# Side-chain replacements in a minibinder against an ABM domain-containing protein

The target was an ABM domain-containing protein from Pseudomonadota.

Target sequence: MTEKDAMMITLISRWELLDGCPLDLKQALDGLAERVREKEPDTWMYMVHLQAPAPLDADNNPIEPPLPAIPLAQQTEVTFVEIYKDESAFSRHVKGSVFQSFLKEYSHYFKQDPARPGWPATLNTTLARVSGVVRDAACRT

Starting binder sequence: MSERQIRYLLSMDEETALEYLFRRYRPAARAAARAAGLPAGGGEEFDEALYEFLKPEVERIFREARR

Predicted structure:
Amino acid sequence: MTEKDAMMITLISRWELLDGCPLDLKQALDGLAERVREKEPDTWMYMVHLQAPAPLDADNNPIEPPLPAIPLAQQTEVTFVEIYKDESAFSRHVKGSVFQSFLKEYSHYFKQDPARPGWPATLNTTLARVSGVVRDAACRT
Amino acid sequence: MSERQIRYLLSMDEETALEYLFRRYRPAARAAARAAGLPAGGGEEFDEALYEFLKPEVERIFREARR
């Protein structure tokens, strides 16, 4: 295990949308990811996802033709998949101006956490990487 | 507004629902005001106008839920 894998944190964070993903929110999410790339070198991965239709049928074969993309108006969840160098990098992201500026303006597009005013009611899963592979192709846009 | 959003509003009291919608639509309202050449600052006059715009819709949603 290399030193870069020590203390690394993977997060899956799911945020419930109440009225689809309007174009202004979609653009704001794109901007959030771009600003993380520009300003947070210790955030090693920051991927924003919308819901996609099932790719495989019940027999695990590709569905042909592929099901159409789910329209923005029908989206009910945004999912973030994130990797931080360590706990300090995660803390800096959460407290940092990039994330906090997004939250201040767009938090109410999402269901709110009743215990934390102004915060989305997120479903978070924190993960420690055990093993795996990442290919250069996974970074295409 | 979606049915999901309306159900969410109805899970809270009317005043809280109005505050939620105010915060939800403030970015779009500011963008629309700026595109129209109107003042879009964060002043109290802009915010008050937005609250007054949203208030009848919230009242209608809660009134209709009681019938």
């Amino acid at each position: 295990m290399t030193e870069k894998d020590a203390m690394m944190i993977t997060l899956i964070s799911r945020w419930e949308l109440l009225d689809g993903c309007p174009l202004d929110l979609k653009q704001a999410l794109d901007g959030l990811a771009e600003r993380v790339r520009e300003k947070e070198p210790d955030t090693w991965m920051y991927m924003v996802h919308l819901q996609a239709p099932a790719p495989l049928d019940a027999d695990n074969n590709p569905i042909e033709p592929p099901l159409p993309a789910i329209p923005l108006a029908q989206q009910t969840e945004v999912t973030f998949v994130e990797i931080y160098k360590d706990e300090s990098a995660f803390s800096r992201h959460v407290k940092g101006s990039v994330f906090q500026s997004f939250l201040k303006e767009y938090s109410h597009y999402f269901k709110q956490d009743p215990a934390r005013p102004g915060w989305p009611a997120t479903l978070n899963t924190t993960l420690a990487r055990v093993s795996g592979v990442v290919r250069d192709a996974a970074c295409r846009t | 507004m979606s049915e999901r959003q309306i159900r969410y509003l109805l899970s809270m009291d009317e005043e809280t629902a109005l505050e939620y919608l105010f915060r939800r639509y403030r970015p779009a309202a500011r963008a629309a005001a700026r595109a129209a050449g109107l003042p879009a600052g964060g002043g109290e006059e802009f915010d008050e106008a937005l609250y007054e715009f949203l208030k009848p819709e919230v009242e209608r949603i809660f009134r209709e839920a009681r019938r």

All structures and binding outcomes below came from computed predictions of the interface, and none was measured.

## Binder position 20 and the first helix

The first variant carried Y20F and A28S, both in the binder's second helix, and the predicted effect was positive. Y20 had lain against target L18, H108 and Q112 while hydrogen bonding to the backbone of H108 and F110. Phenylalanine kept the packing and gave up those bonds, which suggested that the ring mattered more than its hydroxyl. S28 grazed target D24, as alanine had, and now also Y109, while binder Y8 gained contact with target Q112. Neither replacement could be credited alone. Both were carried forward, and this variant became the template, the best design so far.

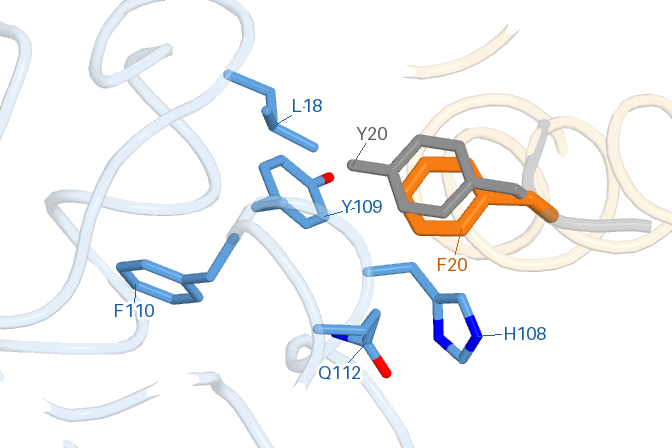
Y20F beside target L18, H108, Y109, F110 and Q112, with the old side chain gray, the new one orange and the target's residues blue. In every panel, a dashed line is a polar contact in that particular model; some don't hold up in repeat predictions, and the text doesn't count them.

Combining R4G with the reversion F20Y had a strongly negative predicted effect. R4, in the first helix, had formed a salt bridge with target E16 and rested against L18 and T76. Glycine could supply neither the charge nor the bulk, and the variant could not be placed reliably on the target. Since the starting design had accommodated Y20, losing the arginine was the likelier cause.

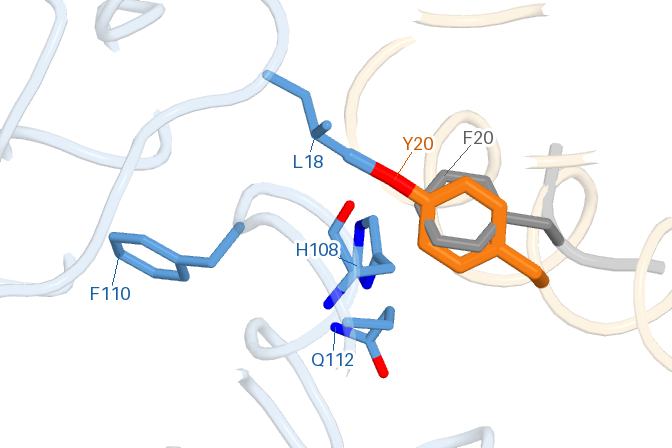
F20Y with target L18, H108, F110 and Q112.

For Y8L, F20L and R23P together, the predicted effect was also strongly negative. Y8 had touched target L18, K111 and Q112 and hydrogen bonded to the Q112 backbone, F20 had lain against L18, H108 and Q112, and R23 had leaned on H108. No dependable complex emerged. The leucines removed two broad rings and a hydroxyl, and proline may have distorted the second helix, so any of the three could have contributed.

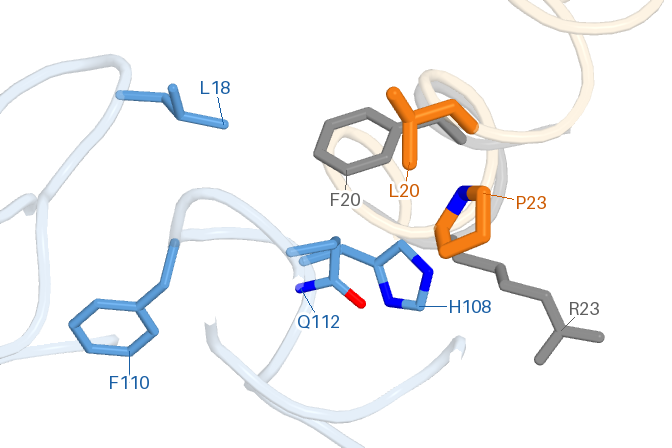
F20L and R23P, laid onto the template's pose, near target L18, H108, F110 and Q112.

## Binder position 23 and the N-terminal end

The pair R23F and R67Q had a neutral predicted effect. F23 took over the arginine's contact with target H108, suggesting that this histidine accepted an aromatic neighbor as readily as a long, charged one. Position 67, at the binder's C-terminus, made no lasting contact in either form. The template was left unchanged.

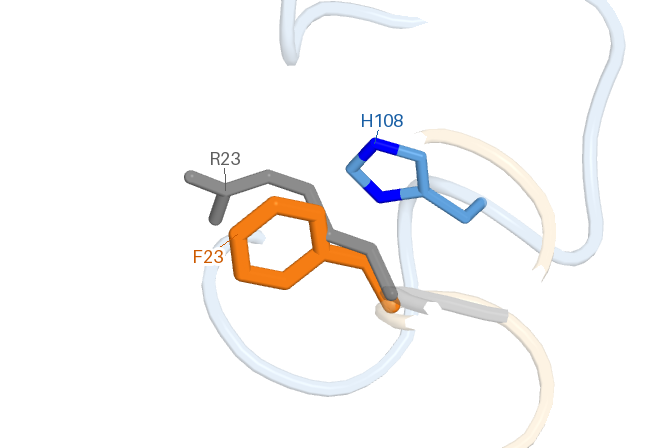
R23F next to target H108.

A large negative effect was predicted for S2R, R4Y and P27K. In the binder's N-terminal loop, S2 had hydrogen bonded to the backbone of target L18 and, through its own backbone, to D19. In the second helix, P27 had sat against target E105 and Y106. Both small residues became long and charged, while tyrosine at position 4 could not form the salt bridge to target E16. Crowding and the lost charge pair were both plausible causes, but the binding mode was too uncertain to distinguish them.

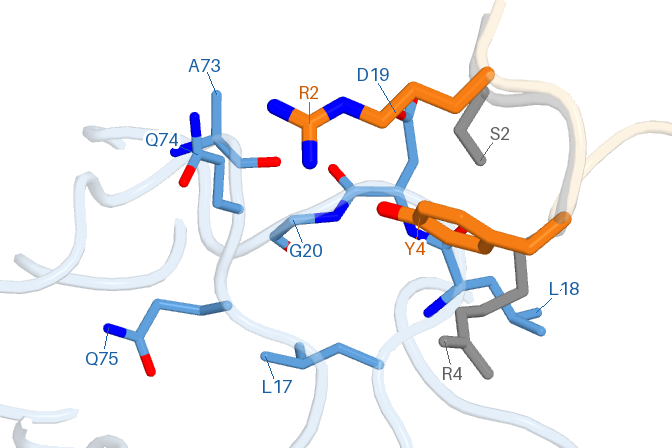
R4Y and S2R, superimposed on the template's pose, with target L17, L18, D19, G20, A73, Q74 and Q75.

The next variant combined R4N, Y8Q and F20A, with a strongly negative predicted effect. All three original side chains had converged on target L18. Asparagine lacked the charge to pair with target E16, glutamine offered no ring to lay against K111, and alanine had little reach toward H108 and Q112. Stripping so much surface from around one leucine probably explained why no credible pose was found.

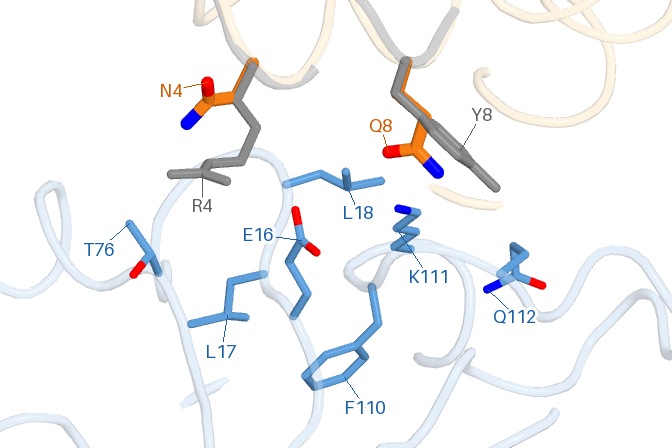
Y8Q and R4N, laid onto the template's pose, among target E16, L17, L18, T76, F110, K111 and Q112.

With R4W and F20Y, the predicted effect was again strongly negative. Tryptophan offered ample surface in place of the arginine's contacts with target L18 and T76, but no charge for E16, and the binder's placement became uncertain. The same reversion at position 20 had now accompanied both the smallest and the largest residue at position 4, so bulk alone seemed unable to stand in for arginine.

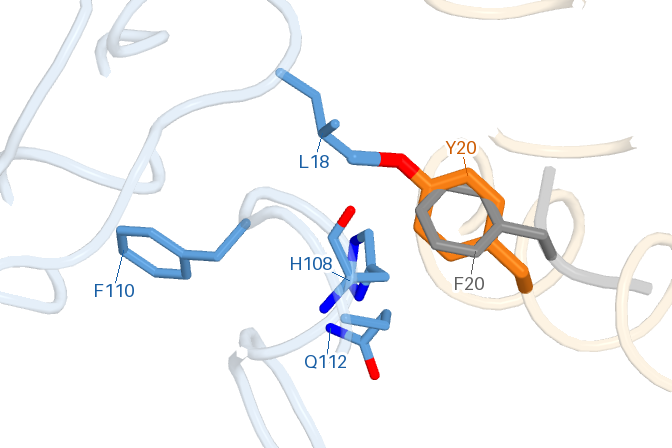
F20Y shown against target L18, H108, F110 and Q112.

Replacing three N-terminal residues through M1R, S2W and R4N gave a large negative predicted effect. M1 had only brushed target D19, whereas S2 had been hydrogen bonded to the L18–D19 loop and R4 paired with E16. No reliable complex was obtained. Tryptophan may have been too large for the serine's place, and the new arginine at position 1 apparently did not make up for the other changes.

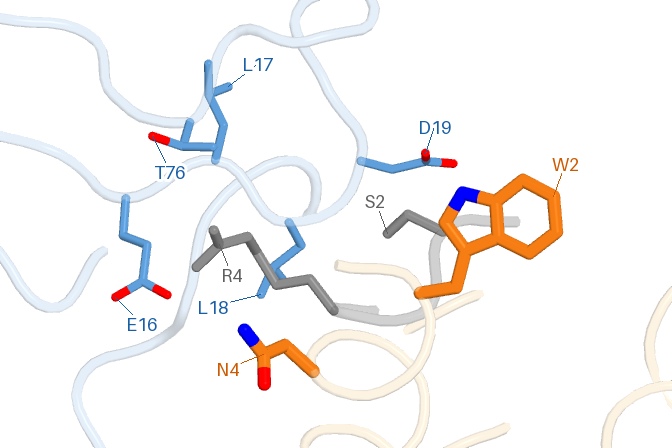
R4N and S2W, overlaid on the template's pose, near target E16, L17, L18, D19 and T76.

## The helical faces against target L18 and H108

When F20Y was paired with R24L, the predicted effect was strongly negative. R24 had stretched along target H108 and Y109, next to the H108 contact made by F20. Leucine, shorter and uncharged, may have been unable to cover the same surface. The model gave no trustworthy pose in which to check this, and the tyrosine's share remained unknown.

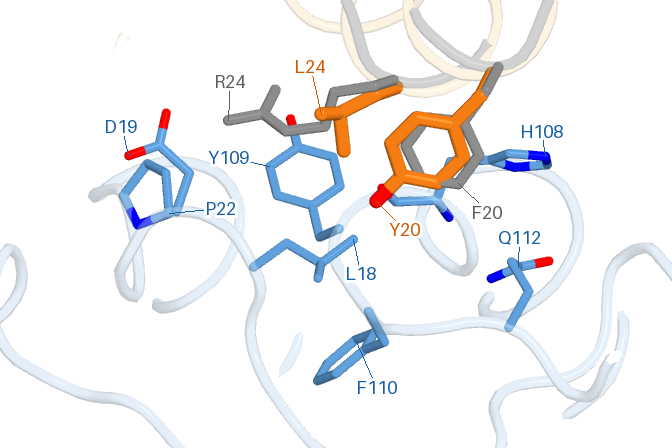
F20Y and R24L, laid onto the template's pose, with target L18, D19, P22, H108, Y109, F110 and Q112.

Q5L, made together with R23F and R67Q, had a positive predicted effect. Like the glutamine before it, L5 in the first helix lay against target L18 and D19 and shared a backbone-to-backbone hydrogen bond with L18. F23 kept the contact with target H108, Q67 stayed clear of the target, and binder Y8 lost its packing against target Q112. Because R23F and R67Q had been neutral as a pair, the gain pointed to Q5L, at least in their company. A nonpolar side chain presumably suited the target's leucine better than an amide did. All three replacements entered the new template.

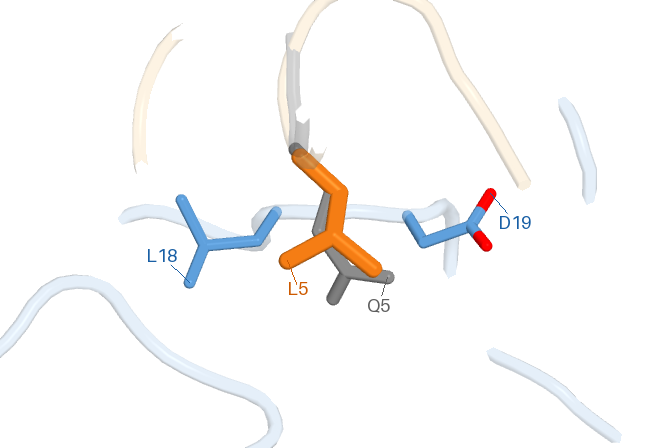
Q5L beside target L18 and D19.

The predicted effect of F20Y with P27A was strongly negative. Y20 kept the packing against target L18, H108 and Q112 and added a hydrogen bond to the H108 backbone. A27 only skimmed target E105 and H108, where proline had been seated against E105 and Y106. Further along the helix, binder S28 gained a hydrogen bond to target Y109, A31 met target D24, and R34 formed a salt bridge with target E105. These additions did not account for the decline. Loss of the proline's fit, the returning hydroxyl, or both may have outweighed them.

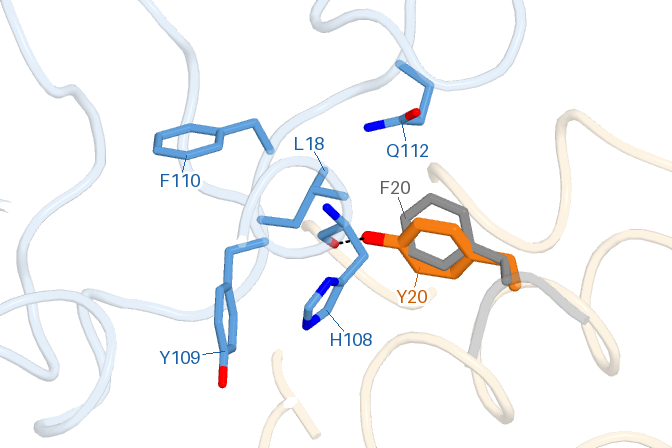
F20Y with target L18, H108, Y109, F110 and Q112.

## The periphery and binder position 4

Introducing S11E and A35E left the predicted effect neutral. These positions, in the first and second helices respectively, had no persistent contact with the target before or after. The added negative charges apparently found nothing there to attract or repel, and they were not kept.

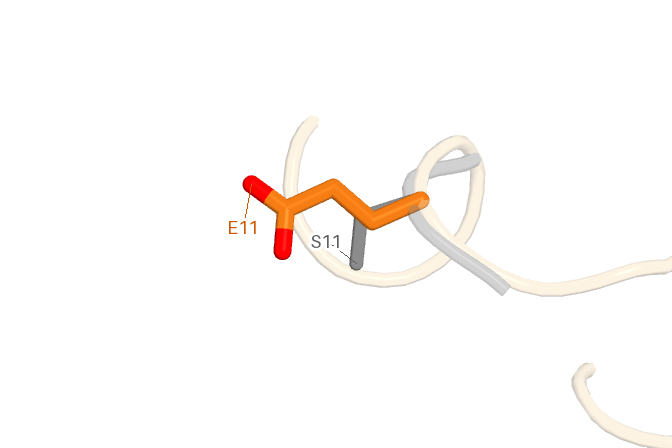
S11E, with no target residue near enough to be drawn.

R4S and F20T together produced a strongly negative predicted effect. Short polar side chains replaced both the arginine that had paired with target E16 and the ring that had spanned L18, H108 and Q112. The complex could no longer be modelled with confidence, probably because neither serine nor threonine could reach across the space left behind.

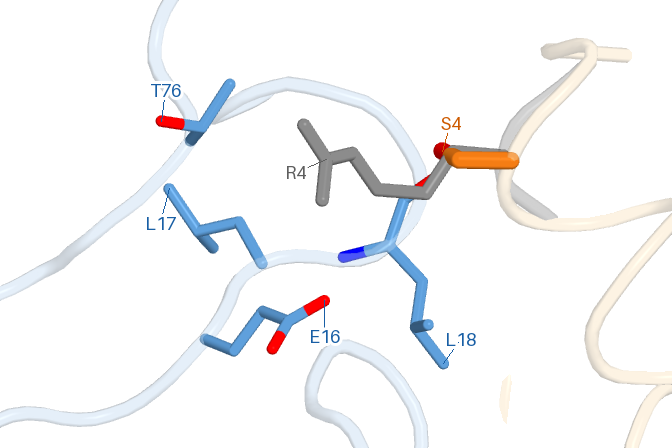
R4S, placed on the template's pose, near target E16, L17, L18 and T76.

For A31L, A40G and G41P, the prediction was a large negative effect. In the second helix, L31 came into slight contact with target D24, where the template's alanine had made no regular contact. Positions 40 and 41, in the following loop, stayed away from the target. The contacts explained little, although a bulky nonpolar group beside an aspartate or a change in loop shape might have been responsible.

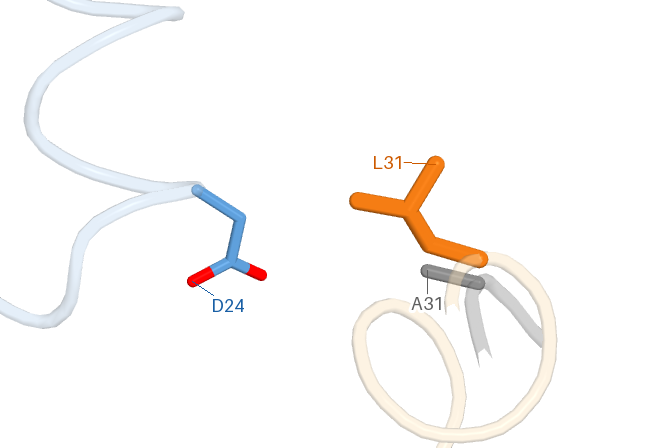
A31L next to target D24.

A variant with G42D and F53A was neutral in its predicted effect and was not adopted. Neither the loop position 42 nor position 53 in the third helix engaged the target, before or after. Removing a large ring could matter for the binder's own stability, which this result did not address.

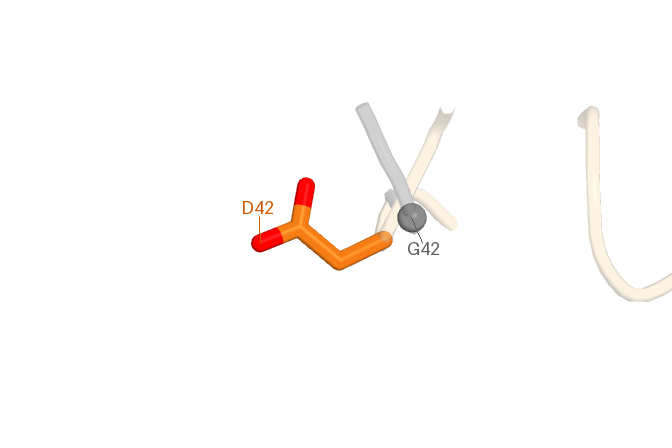
G42D, with no target residue close enough to appear.

Pairing S11E with F53A likewise had essentially no predicted effect. Both positions again remained out of steady contact with the target, in agreement with the earlier neutral variants that had contained each replacement. The template stood.

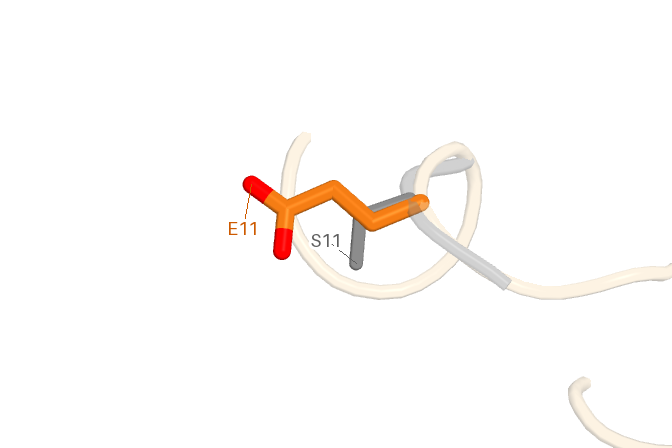
S11E, without any target residue in drawing range.

The predicted effect of L38V with G41P was neutral as well, and the pair was not retained. Both lay in the loop after the second helix, and neither old nor new side chains held a contact with the target. Since proline was tolerated at position 41 here, the earlier decline more probably involved A31L, A40G or the particular combination.

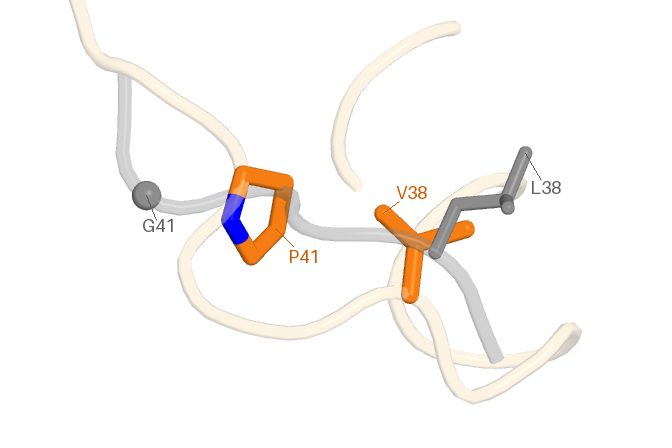
L38V and G41P, with no target residue near enough to be shown.

R4I combined with Y25F had a strongly negative predicted effect. Isoleucine was nonpolar enough to lie beside target L18 but could not reproduce the salt bridge with E16. Y25, in the second helix, had only lightly touched target D19, although in the starting design it had hydrogen bonded to that residue. No convincing pose remained. The missing arginine was the more obvious explanation, but a role for the lost hydroxyl could not be excluded.

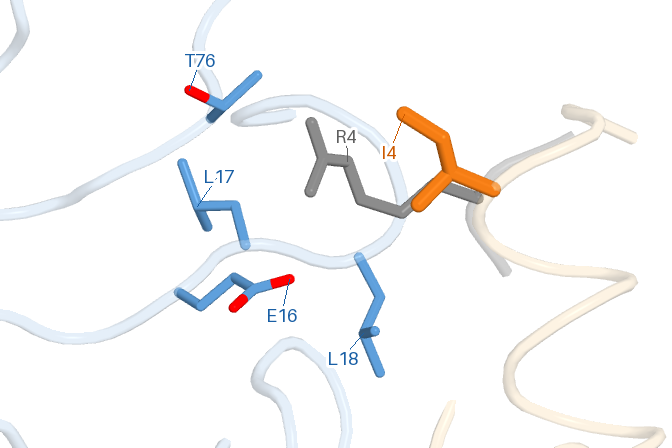
R4I, laid onto the template's pose, with target E16, L17, L18 and T76.

## What the target wants from a binder

The best design overall was the template carrying Q5L, Y20F, R23F, A28S and R67Q. Its interface was modelled with confidence, and its predicted binding was far better than that of the starting design.

Final binder sequence: MSERLIRYLLSMDEETALEFLFFRYRPSARAAARAAGLPAGGGEEFDEALYEFLKPEVERIFREARQ

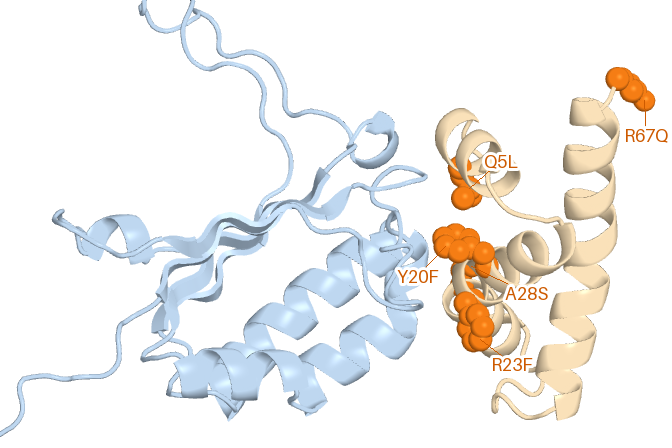
The whole final complex, with the target pale blue, the binder pale orange and the side chains that differ from the start as orange spheres.

The predictions favored a binder that surrounded target L18 while also covering the stretch from E105 to Q112. On the L18 side, they favored a small hydrogen-bonding serine at binder position 2, arginine at 4 to pair with target E16, and leucine at 5 against target L18 and D19. Tyrosine at 8 and phenylalanine at 20 linked the two regions, the first reaching target K111 and the Q112 backbone, the second H108 and Q112. Along the second helix, position 23 accepted either phenylalanine or arginine against target H108, arginine at 24 covered H108 and Y109, and proline at 27 fitted against E105 and Y106.

The clearest thing to avoid was replacing R4, since every variant that did so lost a reliable pose, whatever the size or polarity of the substitute. The predictions also disfavored variants that enlarged S2, removed the rings at 8 or 20, restored the hydroxyl at 20, put proline at 23, replaced R24 or P27, or combined A31L with loop changes. These replacements always came with others, so their individual costs remained inferences. Extra hydrogen bonds did not guarantee better predicted binding, and the replacements at 11, 35, 38, 42, 53 and 67, away from the target, showed no benefit of their own.